# Fitting a minibinder to a charged face of a PadR regulator

This site on a PadR family transcription regulator posed a mixed chemical problem: a small hydrophobic patch surrounded by lysine, arginines, glutamines and a few acids. A binder had to cover the greasy part while accommodating the charges around it.

Target sequence: MSKWLASGLRRDVCVVVAGEGSPTQQSVKRAVERKHDDRIDPQRFVGVIRKLESAGIIERERDGLHDRLLLTDAGQRRLREHHAWVADYLDD

Starting binder, 94 residues: RLEEARRYLRRQFPGWDVRLALEDGDLAIELKAPGSRPVRYSIPERVFDAAKSPREVFDHVEWAMFIVFSNGPAEARRLFKRAIEELERRLAAR

The predicted pose of the binder on its target:
């Protein structure tokens, strides 16, 4: 398993960004909170976003007041690798 | 109504100190994470009154706190002012 996916929260963020295309940070936070039926501390959430950015997995697109998050090519590859690994175990 | 707003913010900032007060035509908002300095925002009472729900207003506060964590409080205050001005225009148009 890739080191960038060691945190379930990091993985879930990547999944939401990939699935929603270019969501805002708040949209991602709400989607992950809905999945887990739990609230995420905003400071912890921003820390996760910053770690994913520094690892080259996501990037921001600034447009006026709002940032939108994008999965980079590297992020897409790593997420697909993780999915393939999971599918290899579950599709038996 | 004010208590509903407090409940909303407490859900979004679990374990934080949240203070709301209506002061001279403004809603004063103070948020303090454990071990940190408080951060303060102000929203015209007219904007708070015109909003359909706490989410419509206080999602901007949460967003501004993301900016505090990423870029610092000065940038957050600047962007928050712009966001509330934009919200006010939108509310006035409906």

All structures and outcomes here were computed, and no affinity was measured.

The binder's helix 3 initially lay across the target's Gln26, Lys29, Arg30, Pro42 and Val46. A binder loop reached the target's Asp41 and Pro42, while helices 3 and 4 met its Leu65. At each step, a script made two swaps in the reference, meaning the best design so far.

## The rim of the interface

Step 1 combined L9A and W63D, which appeared, in the prediction, to compromise binding. The binder's Trp63 had rested against the target's Leu65, while its Leu9 had no lasting target contact. The variant could not be placed reliably. Aspartate is a poor partner for leucine, though shrinking Leu9 might also have disturbed the binder's fold.

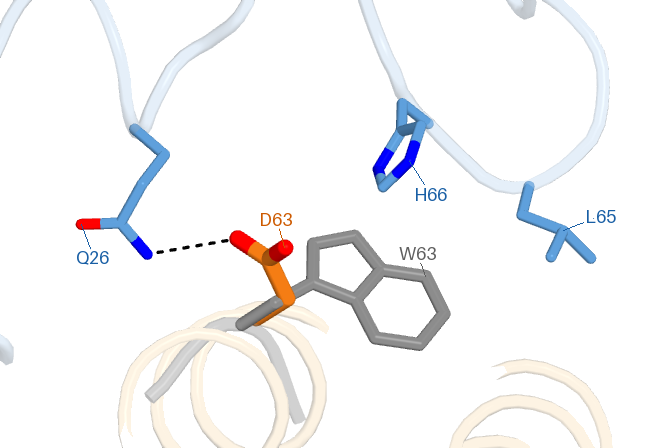
W63D near the target's Gln26, Leu65 and His66, with the old side chain gray, the new one orange and target residues blue. These views use one predicted model apiece and draw its polar contacts as dashes; the description keeps to bonds found in a majority of the models.

Step 2 set F13D and W16K against the reference, and the variant was predicted to bind more weakly. In the binder's loop, Phe13 had covered the target's Pro42 and Trp16 had hydrogen-bonded to its Asp41. Lysine could in principle pair with that acid, but no dependable pose emerged. Trading both aromatic rings for charges probably cost useful surface.

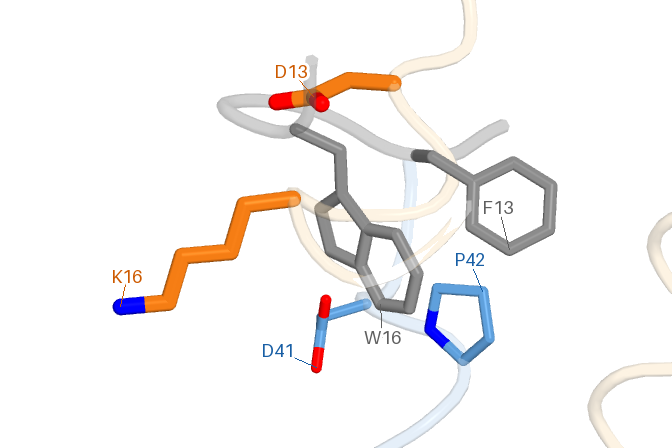
F13D and W16K beside the target's Asp41 and Pro42.

With S70F and R82K in step 3, the binder ended up with worse computed binding. Its Ser70 had grazed the target's Val46, and its Arg82 had leaned on the target's Leu65. The new arrangement was uncertain, so crowding by phenylalanine and lost contact from the smaller lysine both remained guesses.

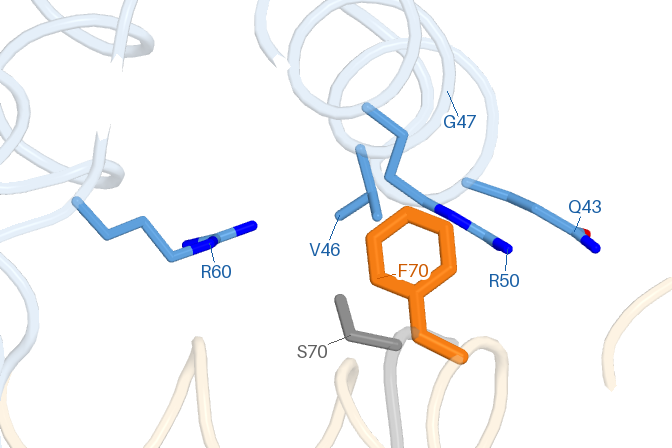
S70F, laid onto the reference pose, near the target's Gln43, Val46 and Arg50.

Step 4 put Q12L and S42P on the binder, and predicted binding fell sharply. The binder's Gln12 had only brushed the target around Lys29 and Arg39, and its Ser42 sat in strand 3 without a steady target contact. No trustworthy complex resulted. Proline removes a backbone hydrogen-bond donor, so damage to the binder's sheet was a plausible cause.

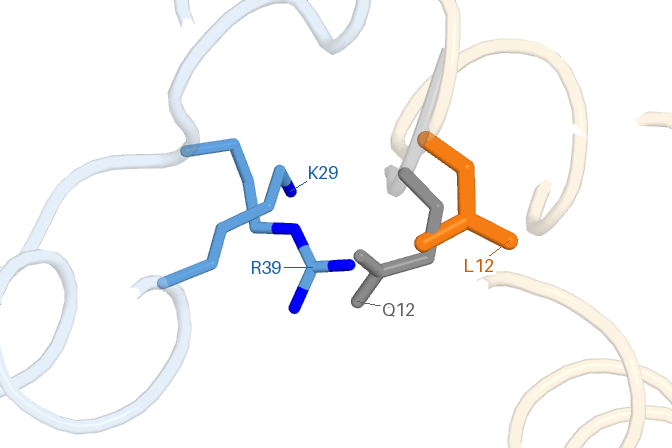
Q12L near the target's Lys29 and Arg39.

## Helix 3 opposite the target's Gln26, Lys29 and Arg30

In step 5, E62R and E86Q appeared to compromise modelled binding severely. The binder's Glu62 had hydrogen-bonded to the target's Gln26 and formed a salt bridge with its Lys29, whereas binder Glu86 had merely skimmed target Leu65. The variant had no reliable placement. The charge reversal was the likelier culprit, since it would bring arginine up to an already positive surface.

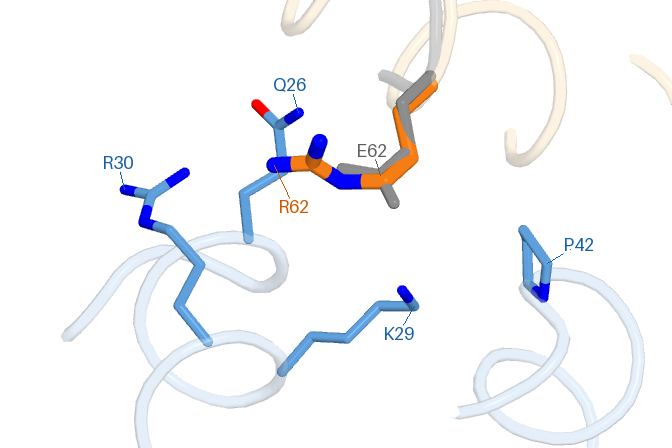
E62R, laid onto the reference pose, facing the target's Gln26, Lys29 and Arg30.

Step 6 compared R55Y and E75Y with the reference, and the variant was expected to bind more weakly. The binder's Arg55 had pressed against the target's Arg30, like charge against like, and its Glu75 had no persistent partner on the target. Tyrosine would remove that repulsion, yet the pose became uncertain. The old contacts did not explain the loss.

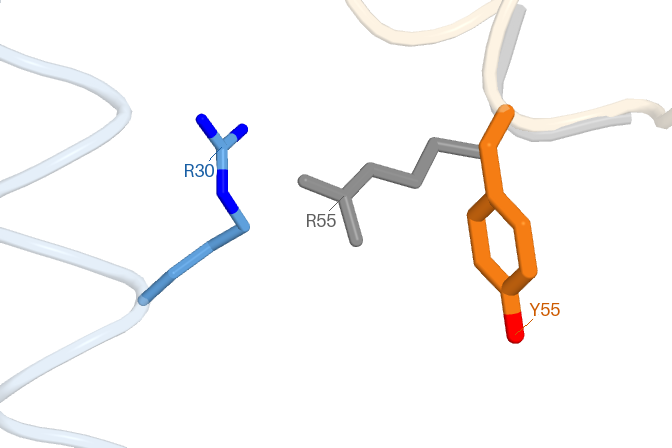
R55Y, laid onto the reference pose, beside the target's Arg30.

As for W16H and D59Q in step 7, the binder ended up with far worse predicted binding. Its Asp59 had made a salt bridge with the target's Arg30 and a backbone hydrogen bond with its Gln26. Neutral glutamine cannot form that bridge, and histidine might not reach the target's Asp41 as Trp16 had. With no credible pose, either swap could have been responsible.

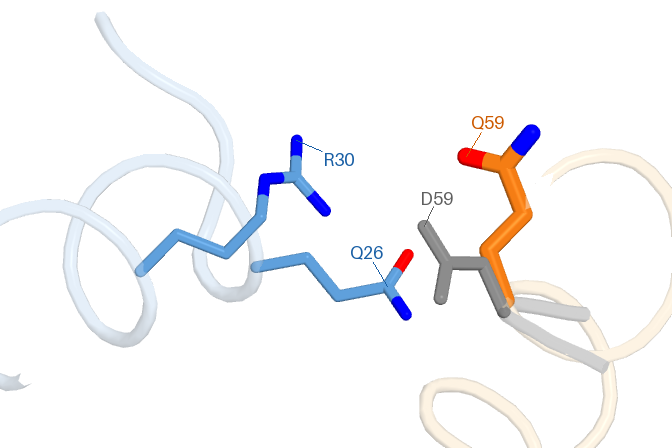
D59Q, laid onto the reference pose, near the target's Gln26 and Arg30.

Step 8 placed R55S and F66M on the binder, and computed binding went up. Binder Ser55 made no steady target contact, ending the like-charge encounter with the target's Arg30. Binder Met66 still nestled among the target's Gln26, Lys29, Pro42 and Val46, but gave up phenylalanine's contacts with Gln25 and Phe45.

The binder's Glu62 also gained a salt bridge to the target's Arg30 and contact with its Pro42, while coming close to its like-charged Glu33. Less repulsion and a more flexible central side chain may have let the helix settle better, though neither swap was tested alone. Both entered the reference.

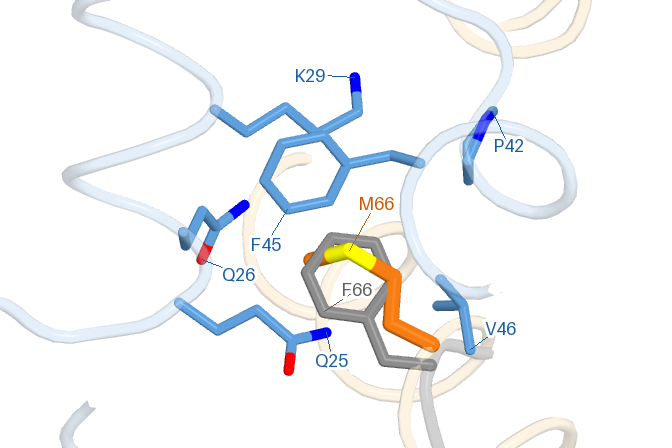
F66M among the target's Gln26, Lys29, Pro42 and Val46.

## The binder's scaffold and central contacts

Step 9 introduced D26S and R77E, which appeared neutral for predicted binding. These binder positions, in strand 2 and helix 4, had no stable target contact before or after. That probably explained why even a charge reversal mattered so little. The reference was unchanged.

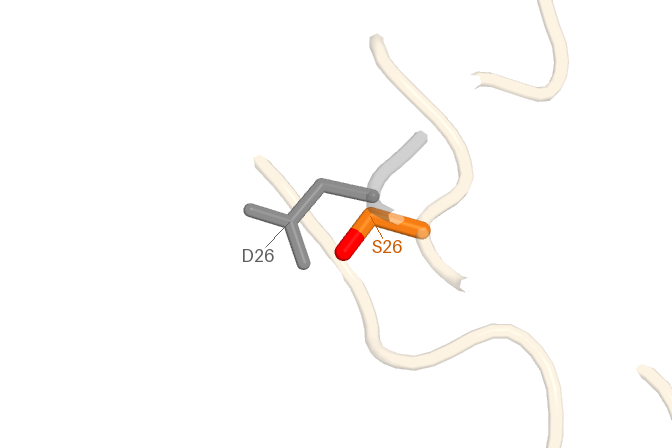
D26S on the binder, with no target residue close enough to be drawn.

Step 10 matched W16T and M66I against the reference, and the variant was predicted to bind far more weakly. Its position on the target was unresolved. Threonine was probably too short to replace binder Trp16's hydrogen bond to target Asp41. Isoleucine, branched close to the backbone, might also have lacked methionine's reach toward the target's Pro42 and Val46.

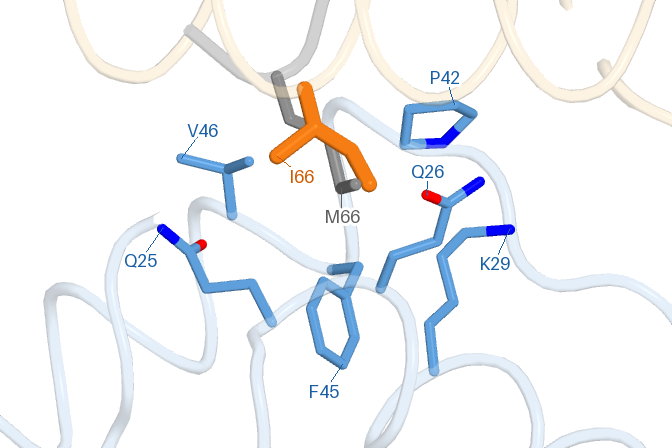
M66I facing the target's Gln26, Lys29, Pro42 and Val46.

With Q12M and E62Q in step 11, the binder ended up binding worse in the model. Binder Gln62 still touched and hydrogen-bonded to the target's Lys29, but the salt bridges to Lys29 and Arg30 and the hydrogen bond to Gln26 were gone. Binder Met12 only brushed target Pro42. This suggested that the charge at position 62 was worth more than relief from the target's Glu33, although the accompanying swap clouded the comparison.

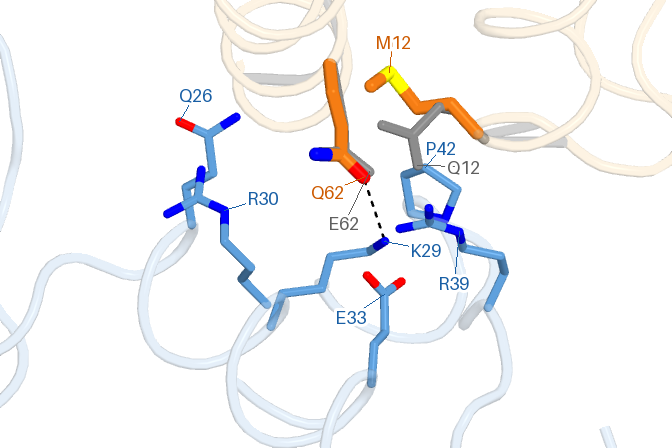
E62Q and Q12M near the target's Gln26, Lys29, Arg30 and Pro42.

Step 12 put F69T and E86Y on the binder, and expected binding dropped steeply. The binder's Phe69 had spread over the target's Pro42, Gln43 and Val46, with a backbone hydrogen bond to its Arg50. Binder Glu86 had been marginal. The variant could not be confidently positioned, plausibly because a small polar threonine would leave much of that patch uncovered.

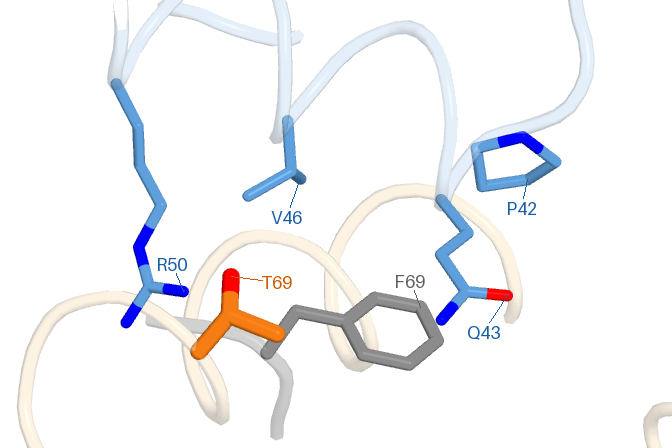
F69T, laid onto the reference pose, over the target's Pro42, Gln43 and Val46.

## Flanking contacts and the aromatic side chains

In step 13, A33T and L79A appeared to weaken predicted binding. Binder position 33 grazed the target's Gln43 as either residue. Shortening binder Leu79 removed faint contacts with the target's Arg62 and Leu65. Such small changes hardly explained the result, and looser packing within the binder was another possibility.

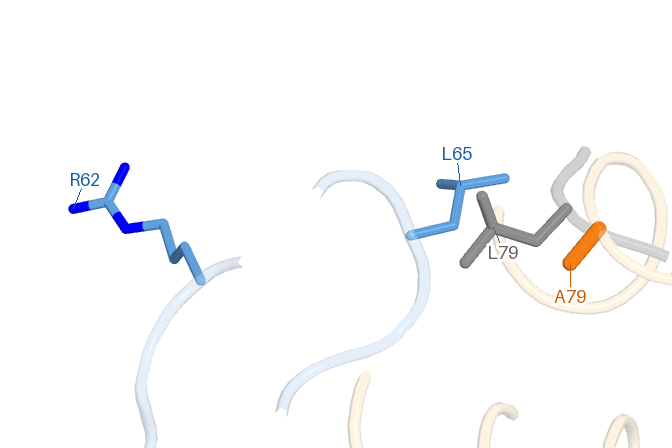
L79A near the target's Arg62 and Leu65.

Step 14 compared R11E and Q12L with the reference, and the variant was predicted to bind more tightly. The binder's Arg11 had lain against the target's Arg39, and glutamate kept that contact while turning repulsion into a salt bridge. Binder Leu12 only skimmed the target's Arg30, Arg39 and Pro42, making the charge reversal the likelier contributor. Both swaps were carried forward. The return of Q12L also pointed toward proline as the trouble in step 4.

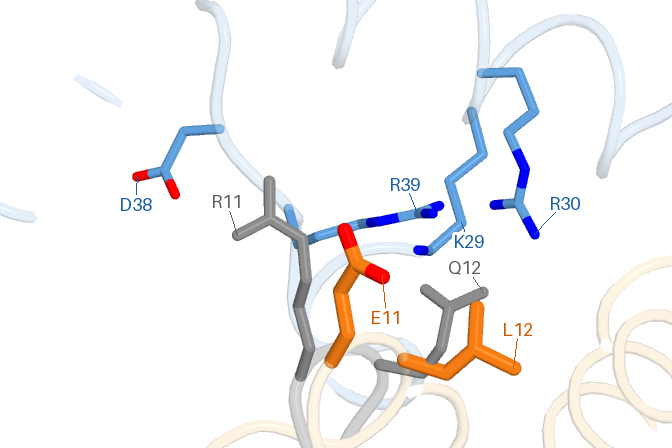
R11E and Q12L near the target's Arg30, Asp38 and Arg39.

As for W16F and F69Y in step 15, the binder ended up with poorer modelled binding. Its Phe16, lacking tryptophan's ring NH, lost the hydrogen bond to the target's Asp41. Its Tyr69 still covered the target's Pro42, Gln43 and Val46, but the backbone hydrogen bond to Arg50 disappeared. Either loss could have mattered, even though both positions stayed aromatic.

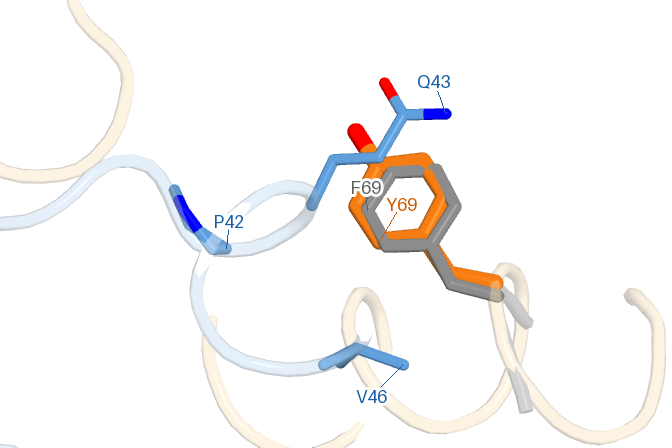
F69Y against the target's Pro42, Gln43 and Val46.

## Helix 3 between the target's Val46 and Asp67

Step 16 placed S70T and N71Y on the binder, and predicted binding rose. Binder Asn71 had no steady target contact, whereas tyrosine lay against the target's Asp67 and hydrogen-bonded to it. Binder Thr70 lightly touched the target's Gln25, Val46 and Arg60, without the backbone hydrogen bond that Ser70 had by then made to Arg50. Tyrosine's reach offered the clearer explanation, though it was not isolated. This pair joined the reference.

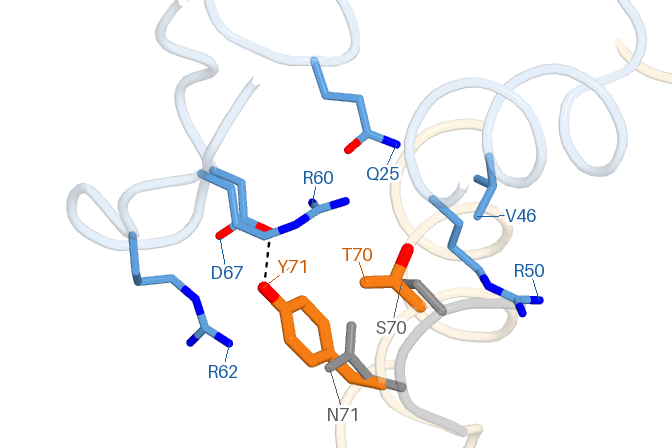
S70T and N71Y near the target's Val46, Arg50 and Asp67.

In step 17, L22F and I67K appeared to compromise computed binding. Binder position 22 stayed out of steady contact. Binder Lys67, unlike the isoleucine, formed a salt bridge with the target's Asp67 and a hydrogen bond to the backbone of its Leu65. The binder's Trp63 also bonded to that backbone, but lost the hydrogen bond and close contact it had acquired with the target's His66. That trade may have been unfavorable, or the swaps may have strained the binder's own packing.

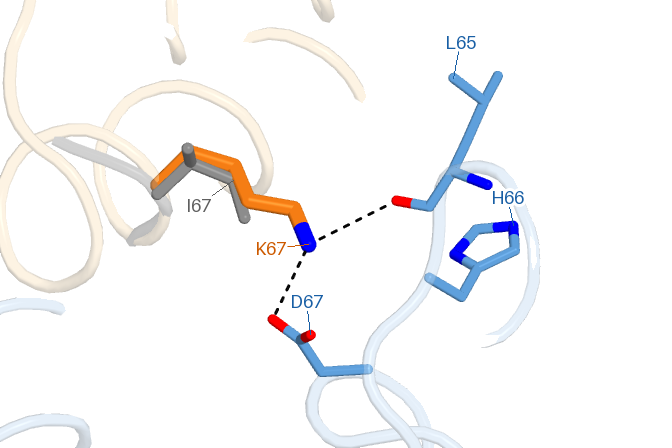
I67K beside the target's Leu65, His66 and Asp67.

Step 18 set L12M and M66A against the reference, and the variant was expected to bind more weakly. Binder Met12 kept leucine's light contacts, while binder Ala66 merely grazed the target's Gln25, Gln26 and Val46. The binder's Trp63 gained contact with the target's Gln26, but its Asp59 lost the backbone hydrogen bond there. An underfilled center seemed the likeliest cause.

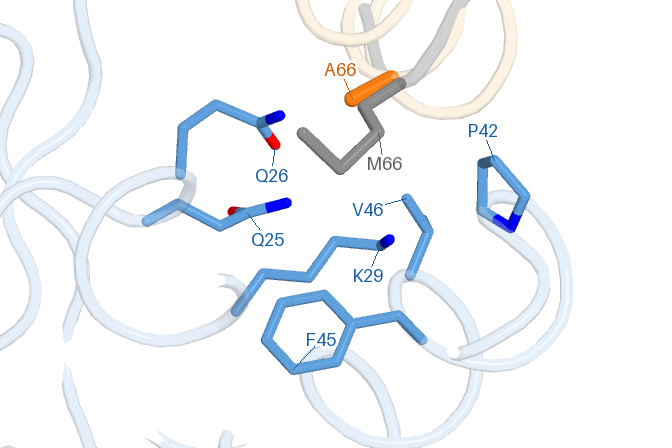
M66A facing the target's Gln26, Lys29, Pro42 and Val46.

## What this target wants from a binder

The best design came from step 16 and carried R11E, Q12L, R55S, F66M, S70T and N71Y. Its predicted binding was far better than the start's, with a confidently modelled interface.

Final sequence: RLEEARRYLRELFPGWDVRLALEDGDLAIELKAPGSRPVRYSIPERVFDAAKSPSEVFDHVEWAMMIVFTYGPAEARRLFKRAIEELERRLAAR

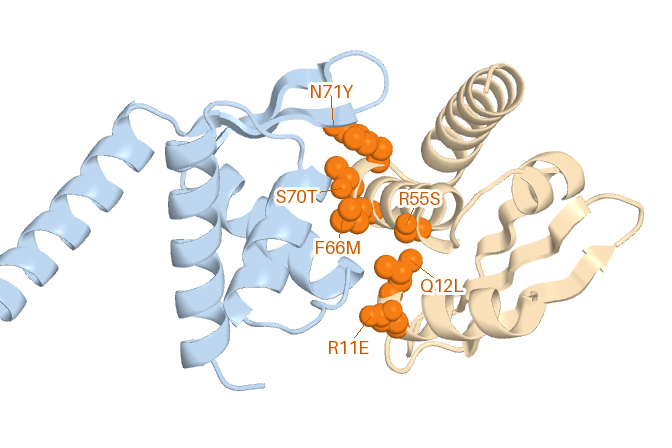
The whole final complex, with the target pale blue, the binder pale orange and side chains that differ from the start as orange spheres.

The predictions favored substantial hydrophobic side chains over the target's Pro42 and Val46, supplied by the binder's Phe13, Met66 and Phe69. Around them, they favored acids facing the target's positive residues: binder Glu11 for Arg39, Asp59 for Arg30, and Glu62 for Lys29 and Arg30. The binder's Glu75 also ended up paired with the target's Arg62, although binder Arg78 remained close to that same positive charge.

At the edges, the favored designs used aromatic hydrogen-bond donors: binder Trp16 for the target's Asp41, Trp63 for its His66 and Tyr71 for its Asp67. Binder Trp63 and Arg82 also covered the target's Leu65.

Since swaps always came in pairs, these preferences remained inferences. The predictions argued against positive charges opposite the target's Lys29, Arg30 and Arg39, neutralizing the binder's Asp59 or Glu62, replacing its Trp16, small or beta-branched residues at its positions 66 and 69, and proline in its strand 3.